# Mutating a minibinder against an RNase H type-1 domain

The target is an RNase H type-1 domain-containing protein from Lactobacillaceae.

Target sequence: MIRLYCDAARQQHSGVSTAGAIVIVNKQQQQFKTTLGPLPDNHAAEFTALLWILQQLSLQDAMLTIYVDSKIVADSLNKQYAKHYQAYVDDIWLILNQVKFVSIEWISEKENLGAHHLALQMLHQKNKS

Starting binder sequence: DEYELEIGDDFDLELSEEGKKRLRKLLKKGLKKVLKESKSPIIELKVRVLKKTQFTFFVKKDEENSEEDIDNMAEMIVERVARRLKRNQ

A model of the two together, with the target as the first chain:
């Protein structure tokens, strides 16, 4: 069973975005962070962050729980529909269709601080470069 | 295929270990029925608790869903339900 926490950080002025994720497999935690480049809004950053971490994992026949603090991302994935973000939803579901079981849960920002902190660390590192 | 499982009218669906075990047993029975009856390779499972809170899960039907797979799916559903009920308290 795999538990995945994911979040993004985005500079409002530039659109520069980063991602952070925590992946728990058999009570063992792994931490991930990356740059995503400039993105048009916070929702695009959240979708892109999730797509990125899913591409890092071996998910064939996995049992997966996804935690995000964006209600729009969670709702769009559970409905398999998004008026303005359908391409992200389709790309993510292309990956999720290989799993044996998936649950996509919206959680509070307070419950997602680990992933958020990783995204912020990456954003601050990029600014110093 | 879309399937719905309805979970009880208990006023005090508690987060106790006994309550979780009861919920797990009900979910296992429901999962076995859905996996046997579904003709679709991907199942959208909706779990409704106390006639108001609904949860959505996606389950891949394969040629053989082991008892362990069903146990694990039920456990994951119980944990999500328990988290929501704890948050609402």
């Amino acid at each position: 069973m795999i538990r995945l926490y994911c979040d993004a950080a985005r500079q409002q002025h530039s659109g520069v975005s980063t991602a952070g994720a925590i992946v728990i497999v058999n009570k063992q935690q792994q931490q991930f962070k990356t740059t995503l480049g400039p993105l048009p809004d916070n929702h695009a950053a959240e979708f892109t962050a999730l797509l990125w971490i899913l591409q890092q994992l071996s998910l064939q026949d996995a049992m997966l729980t996804i935690y995000v603090d964006s209600k729009i991302v969670a709702d769009s994935l559970n409905k398999q529909y998004a008026k303005h973000y359908q391409a992200y939803v389709d790309d993510i579901w292309l990956i999720l269709n290989q799993v044996k079981f998936v649950s996509i849960e919206w959680i509070s920002e307070k419950e997602n601080l680990g992933a958020h902190h990783l995204a912020l660390q990456m954003l601050h590192q990029k600014n110093k470069s | 295929d879309e399937y719905e499982l309805e979970i009880g009218d208990d006023f005090d669906l508690e987060l106790s270990e006994e309550g979780k075990k009861r919920l797990r047993k009900l979910l296992k029975k429901g999962l076995k029925k859905v996996l046997k009856e579904s003709k679709s390779p991907i199942i959208e499972l909706k779990v409704r608790v106390l006639k108001k809170t609904q949860f959505t899960f996606f389950v891949k039907k394969d040629e053989e869903n082991s008892e362990e797979d069903i146990d694990n799916m039920a456990e994951m559903i119980v944990e999500r339900v328990a988290r929501r009920l704890k948050r609402n308290q």

All structures and binding effects here are computed, not measured.

## K60Y/N72E/R80Q/R83N

In binder strand 3, K60 forms a salt bridge with target D61. In helix 2, N72 touches target M1 and M63, R80 contacts S103 and E105, and R83 pairs with E105 and E111. Following these mutations, the binder is predicted to bind more weakly, so the starting design remains the baseline. Y60, E72 and Q80 gain hydrogen bonds, but N83 disengages. The lost salt bridges at 60 and 83 may outweigh those gains.

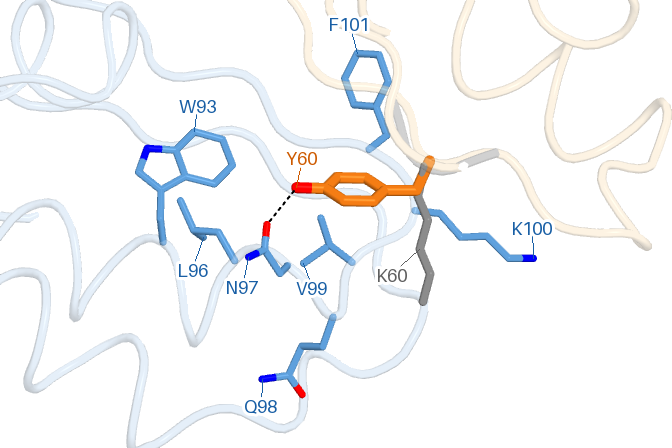
K60Y near target N97, V99 and K100, with the old side chain gray, the new one orange and target residues blue. In every panel, a dashed line is a polar contact in that particular model; only those that persist from model to model count as bonds in the text.

## D69E/N72D/R80K/R87K

Binder D69 pairs with target K100 and touches M63, while R87 pairs with E111; N72 and R80 also change. This variant, set against the baseline, is a weaker binder in the model. K80 gains a salt bridge to target E105 and K87 keeps its partner, but E69 leaves M63 and D72 leaves M1. Thinner packing may be responsible.

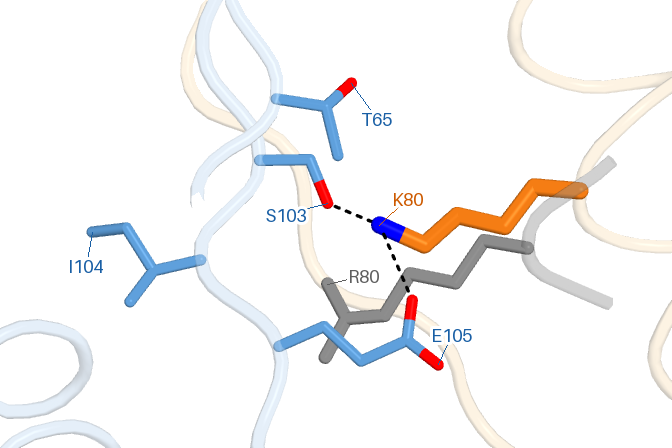
R80K beside target S103 and E105.

## V59P

Binder V59, in strand 3, rests on target F101. Incorporating V59P is expected to reduce affinity sharply. No reliable bound arrangement emerges. Proline lacks an amide hydrogen and restricts the backbone, so it probably distorts the strand where its neighbours hydrogen-bond to the target.

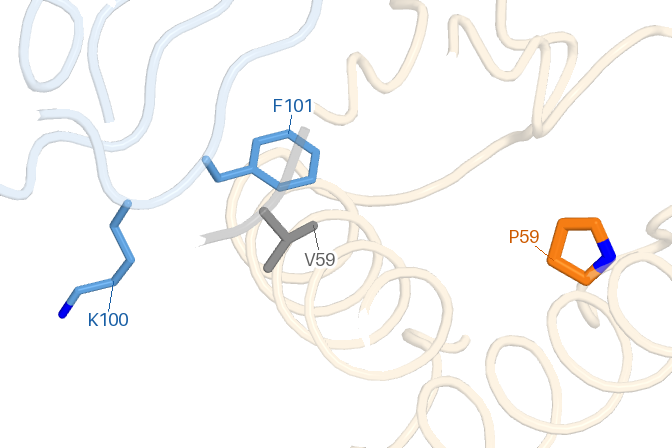
V59P overlaid on the baseline pose, near target K100 and F101.

## D69E

Here only binder D69, the helix 2 partner of target M63 and K100, changes. The variant should bind about as well as the baseline and is not retained. E69 keeps both contacts, and binder D62 also pairs with K100. The site seems to accept either length of acidic side chain.

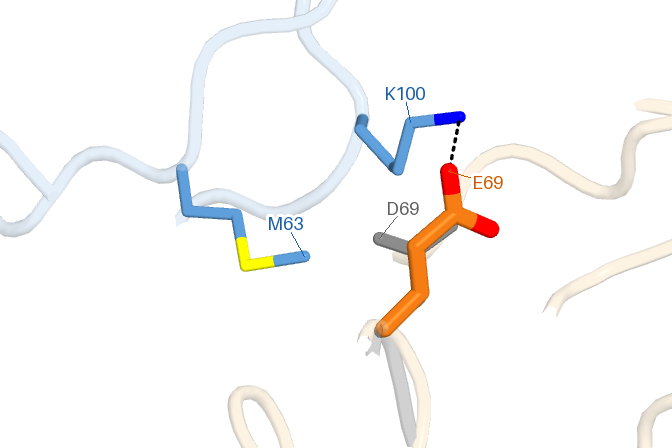
D69E with target M63 and K100.

## F57L/F58L/M76L/R83Y

In binder strand 3, F57 lies against target F101 and S103, and F58 against N78, W93 and V102. In helix 2, M76 touches target M1, M63, L64 and F101, and R83 supplies salt bridges. Following these mutations, predicted binding is far weaker. The model cannot place the binder with confidence. Shrinking both aromatic side chains plausibly removes essential packing, though the effects are not separated.

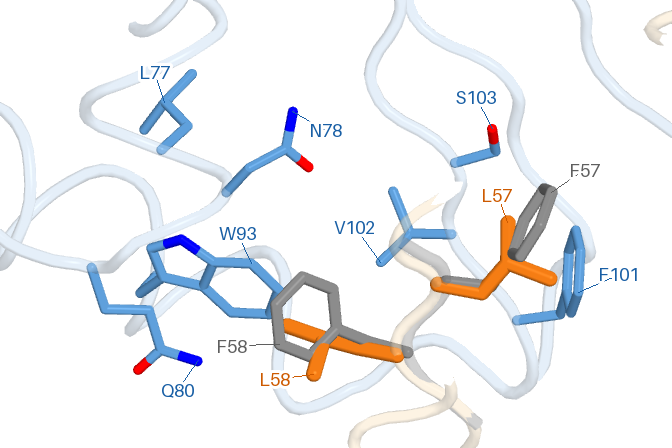
F58L and F57L near target N78, W93, F101 and V102.

## F58T/V59E/K60Y/D62Q

Binder residues 58 to 60 run alongside target K100 to V102, joined by backbone hydrogen bonds, while loop residue D62 only grazes K100. The variant is modelled as a much weaker binder than the baseline. Its position on the target is uncertain. Losing a ring beside target W93 and bringing a charge toward F101 could both contribute.

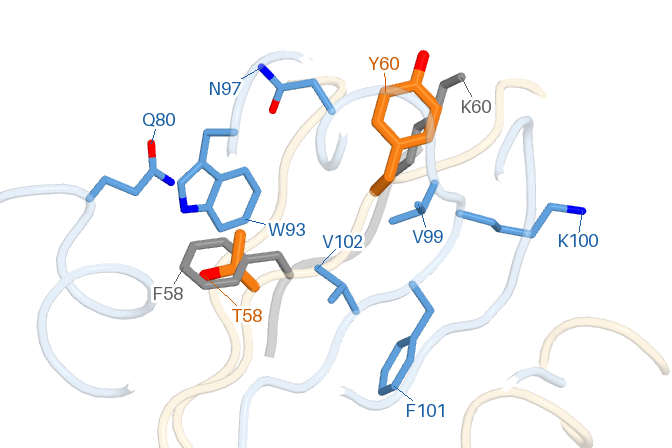
K60Y and F58T overlaid on the baseline pose, near target W93, K100 and V102.

## M73R

Binder M73, in helix 2, nestles against target M63, K100 and F101. Incorporating M73R is predicted to reduce affinity greatly. R73 keeps these neighbours and adds a hydrogen bond to the K100 backbone. That bond probably cannot repay the cost of placing a positive charge in a largely nonpolar site beside a lysine.

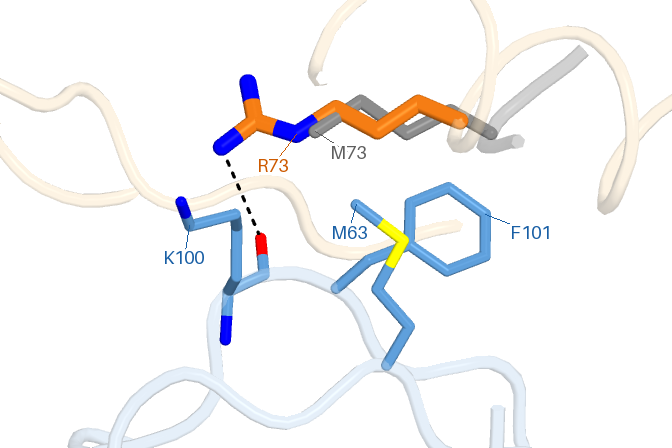
M73R among target M63, K100 and F101.

## G8N/F58N/N72D/M73I

Binder G8 lies in a loop with no lasting target contact; F58 touches the target's W93 patch, and N72 and M73 its M63 patch. This variant should bind far less tightly than the baseline. N58 keeps its backbone hydrogen bond but stops packing on target N78 and V102. D72 loses M1, I73 loses K100, and R87 trades E111 for the W106 backbone. Reduced packing is a likely cause.

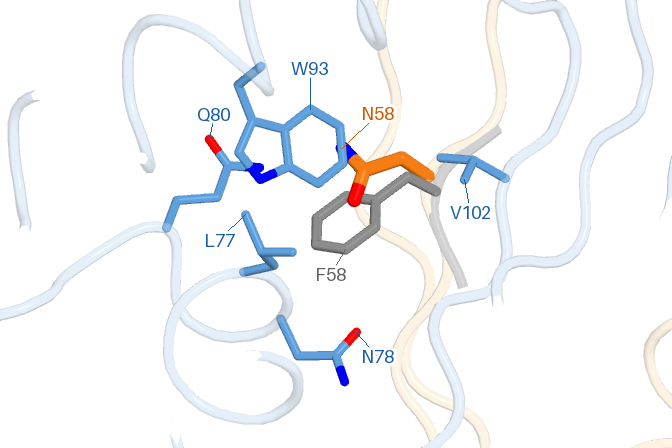
F58N near target N78, W93 and V102.

## F58M/D62L/R80H/R87K

These mutations replace the binder's ring beside target W93, its loop residue near K100, and the arginines facing E105 and E111. Following them, computed binding is much weaker. M58 reaches target W93 and V102 but not N78. L62 settles against K100, H80 hydrogen-bonds to S103 and E105, and K87 still pairs with E111, while binder K60 loses target D61. A flexible methionine may be a poor substitute for a flat ring, though it is not tested alone.

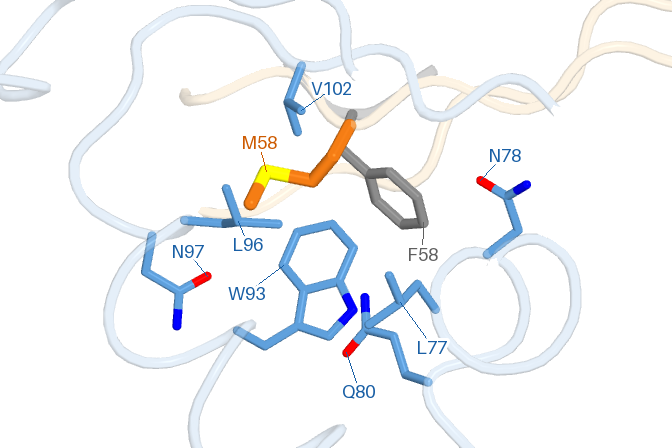
F58M near target N78, W93 and V102.

## R87T

Binder R87, at the end of helix 2, forms a salt bridge with target E111. The R87T variant is a roughly equivalent binder in the prediction, and the baseline stands. T87 makes no persistent contact. The bridge apparently adds little, as is common for charge pairs exposed to water.

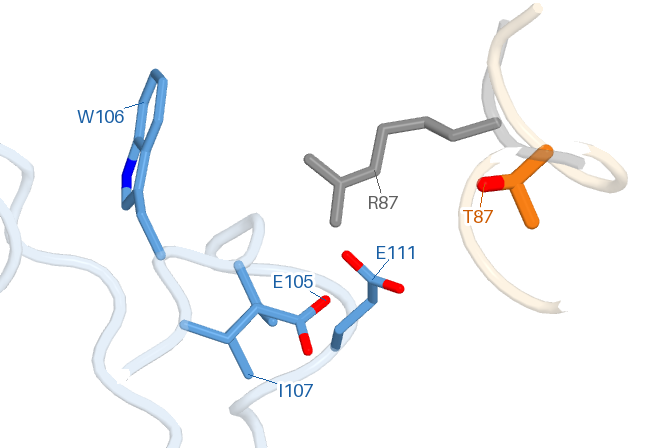
R87T near target W106 and E111.

## D62S/D69V/E75R/M76F

Binder D62 and D69 lie by target K100, E75 has no stable partner, and M76 covers target M1, M63, L64 and F101. Incorporating these mutations is expected to reduce affinity. S62 and V69 only brush K100, and R75 stays unengaged. F76 exchanges M63 and L64 for T65 and S103. The lost salt bridge at 69 or the shifted packing could explain the decline.

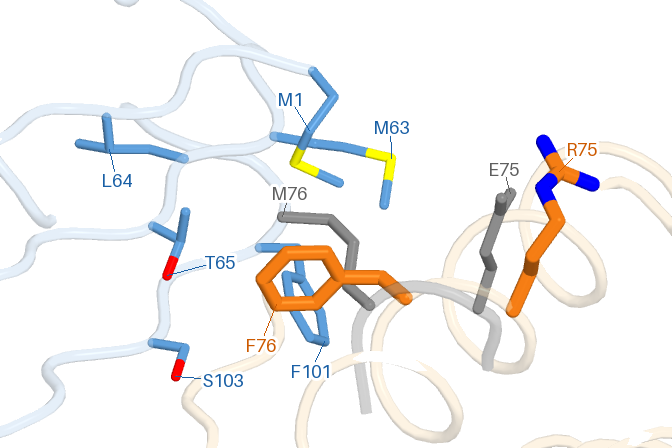
M76F and E75R near target M1, M63, T65 and F101.

## T56N

Binder T56, in strand 3, makes glancing contact with target N78. The T56N variant should bind less tightly than the baseline. N56 just reaches N78 and S103, so contacts explain little. Threonine's greater preference for strands may matter.

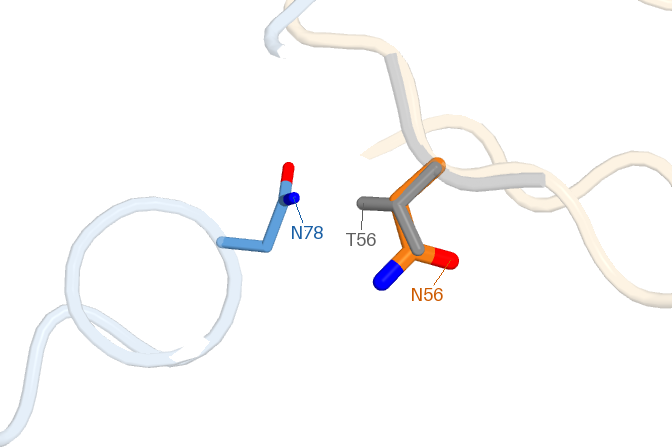
T56N beside target N78.

## F58L

Binder F58, which spans target N78, W93 and V102, now changes alone. Following F58L, predicted binding is far weaker. L58 preserves the backbone hydrogen bond and touches W93 and V102, but loses N78. Hydrophobicity alone thus appears insufficient: the site seems to need the reach and flat face of the ring.

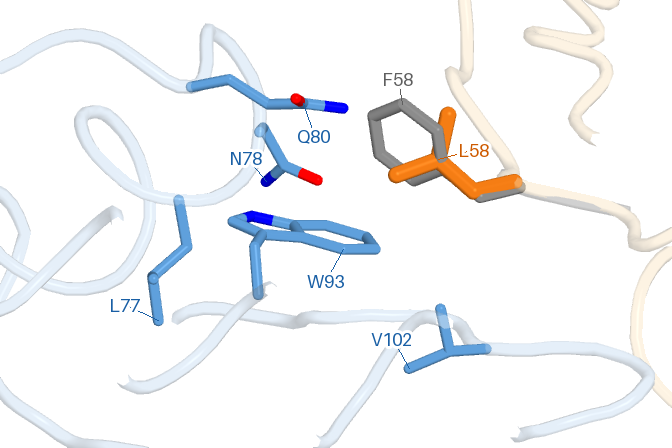
F58L near target N78, W93 and V102.

## F57Y

Binder F57 sits against target F101 and S103. The F57Y variant, set against the baseline, is modelled as a weaker binder. Y57 keeps both contacts, and binder F58 gains one with target I104, leaving the decline unexplained. The added hydroxyl may be costly to shield from water.

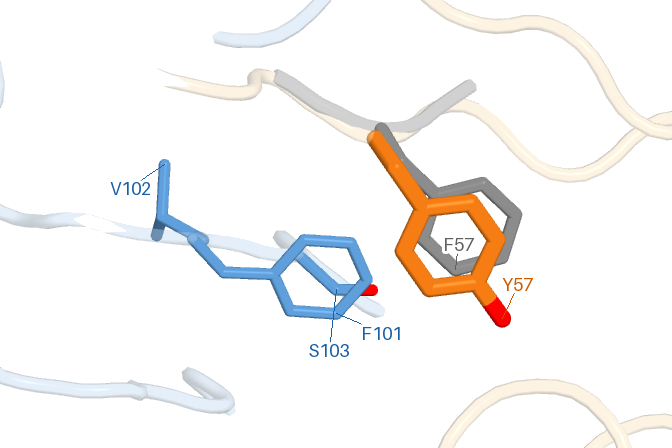
F57Y beside target F101 and S103.

## F58V/K60R/E75L/M76Y

Binder F58 and K60 pair with the target's strand through their backbones, M76 packs against target M63 and F101, and E75 is uninvolved. Incorporating these mutations is predicted to reduce affinity severely. No dependable complex is obtained. Since F58L alone is so costly, the still smaller valine is a reasonable suspect.

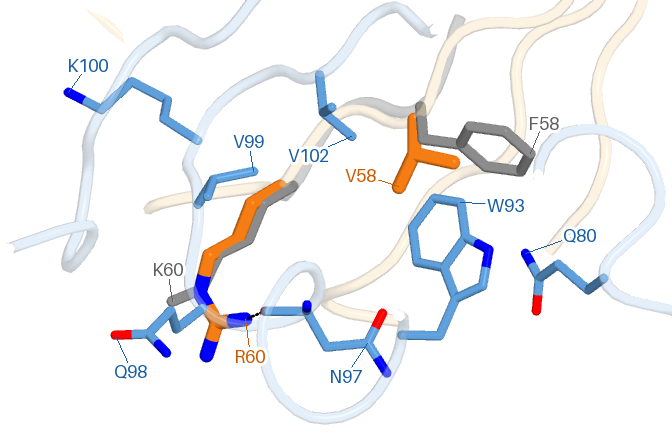
K60R and F58V near target W93, K100 and V102.

## I42F

Binder I42, in strand 2, touches target N97. The I42F variant should bind more tightly than the baseline, and it becomes the new baseline. F42 has the same partner. Its broader ring may cover N97 more fully, although the contacts do not establish this.

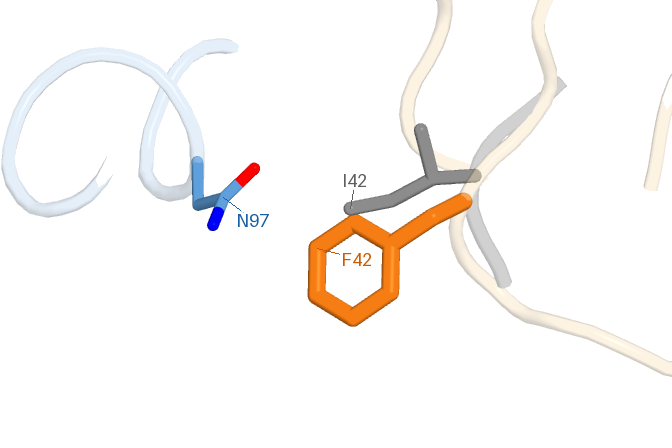
I42F beside target N97.

## E4V/R22K/V59I/N65E

Binder E4 in strand 1 and R22 in helix 1 make no sustained target contact, V59 rests on target F101, and loop residue N65 skims K100. Following these mutations, the I42F binder is predicted to bind more strongly, and all are retained. I59 stays on F101, and E65 forms a salt bridge with K100. Binder K60 shifts its packing from K100 to Q98, and F58 stops packing on V102. The new charge pair and the larger strand residue may both help, but neither is isolated.

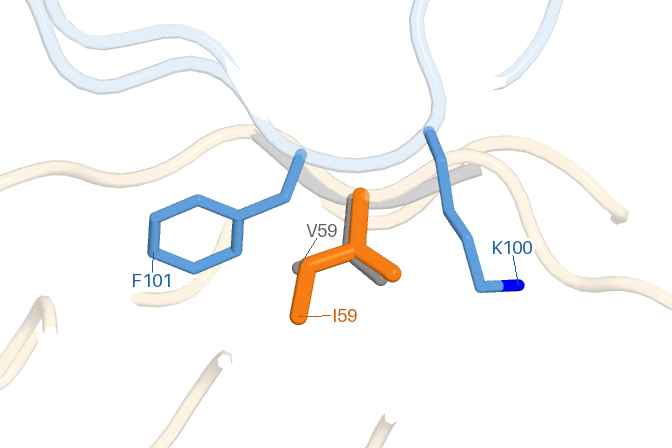
V59I near target K100 and F101.

## What the target favors

The best design carries E4V/R22K/I42F/V59I/N65E. It is predicted to bind far more strongly than the starting design, with a confidently modelled interface.

Final binder sequence: DEYVLEIGDDFDLELSEEGKKKLRKLLKKGLKKVLKESKSPFIELKVRVLKKTQFTFFIKKDEEESEEDIDNMAEMIVERVARRLKRNQ

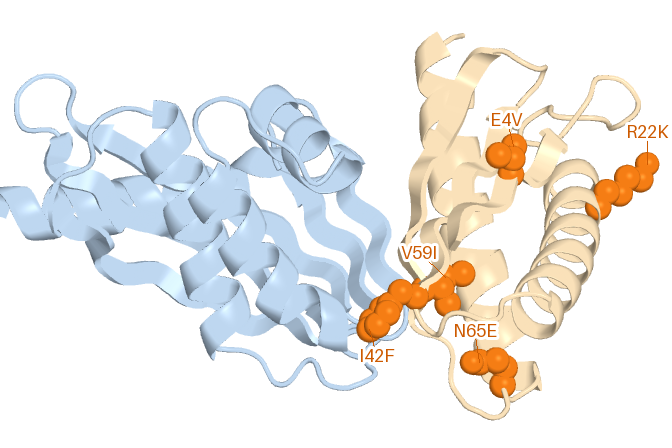
The final complex, with the target pale blue, the binder pale orange and the mutated side chains as orange spheres.

The predictions favor a binder strand whose residues 58 and 60 hydrogen-bond to the backbone of target V102 and K100. Binder position 58 needs phenylalanine against target N78 and W93; every variant replacing it fares far worse. Phenylalanine is also preferred at 42, against target N97, and at 57, against F101 and S103. Binder I59, M73, M76 and I77 complete a nonpolar cover over target F101, with the methionines extending to M63.

Around this core, the best design places acidic D62 and E65 by target K100, K60 by target D61, and R80 and R83 by target E105. Support for these residues comes from combined mutations, so their individual worth is uncertain. Binder position 69 tolerates either acid, and the salt bridge at 87 appears dispensable.

The predictions argue against proline at binder position 59, arginine at 73, tyrosine at 57, asparagine at 56 and smaller side chains at 58. An extra hydrogen bond does not appear to make up for a disturbed nonpolar core.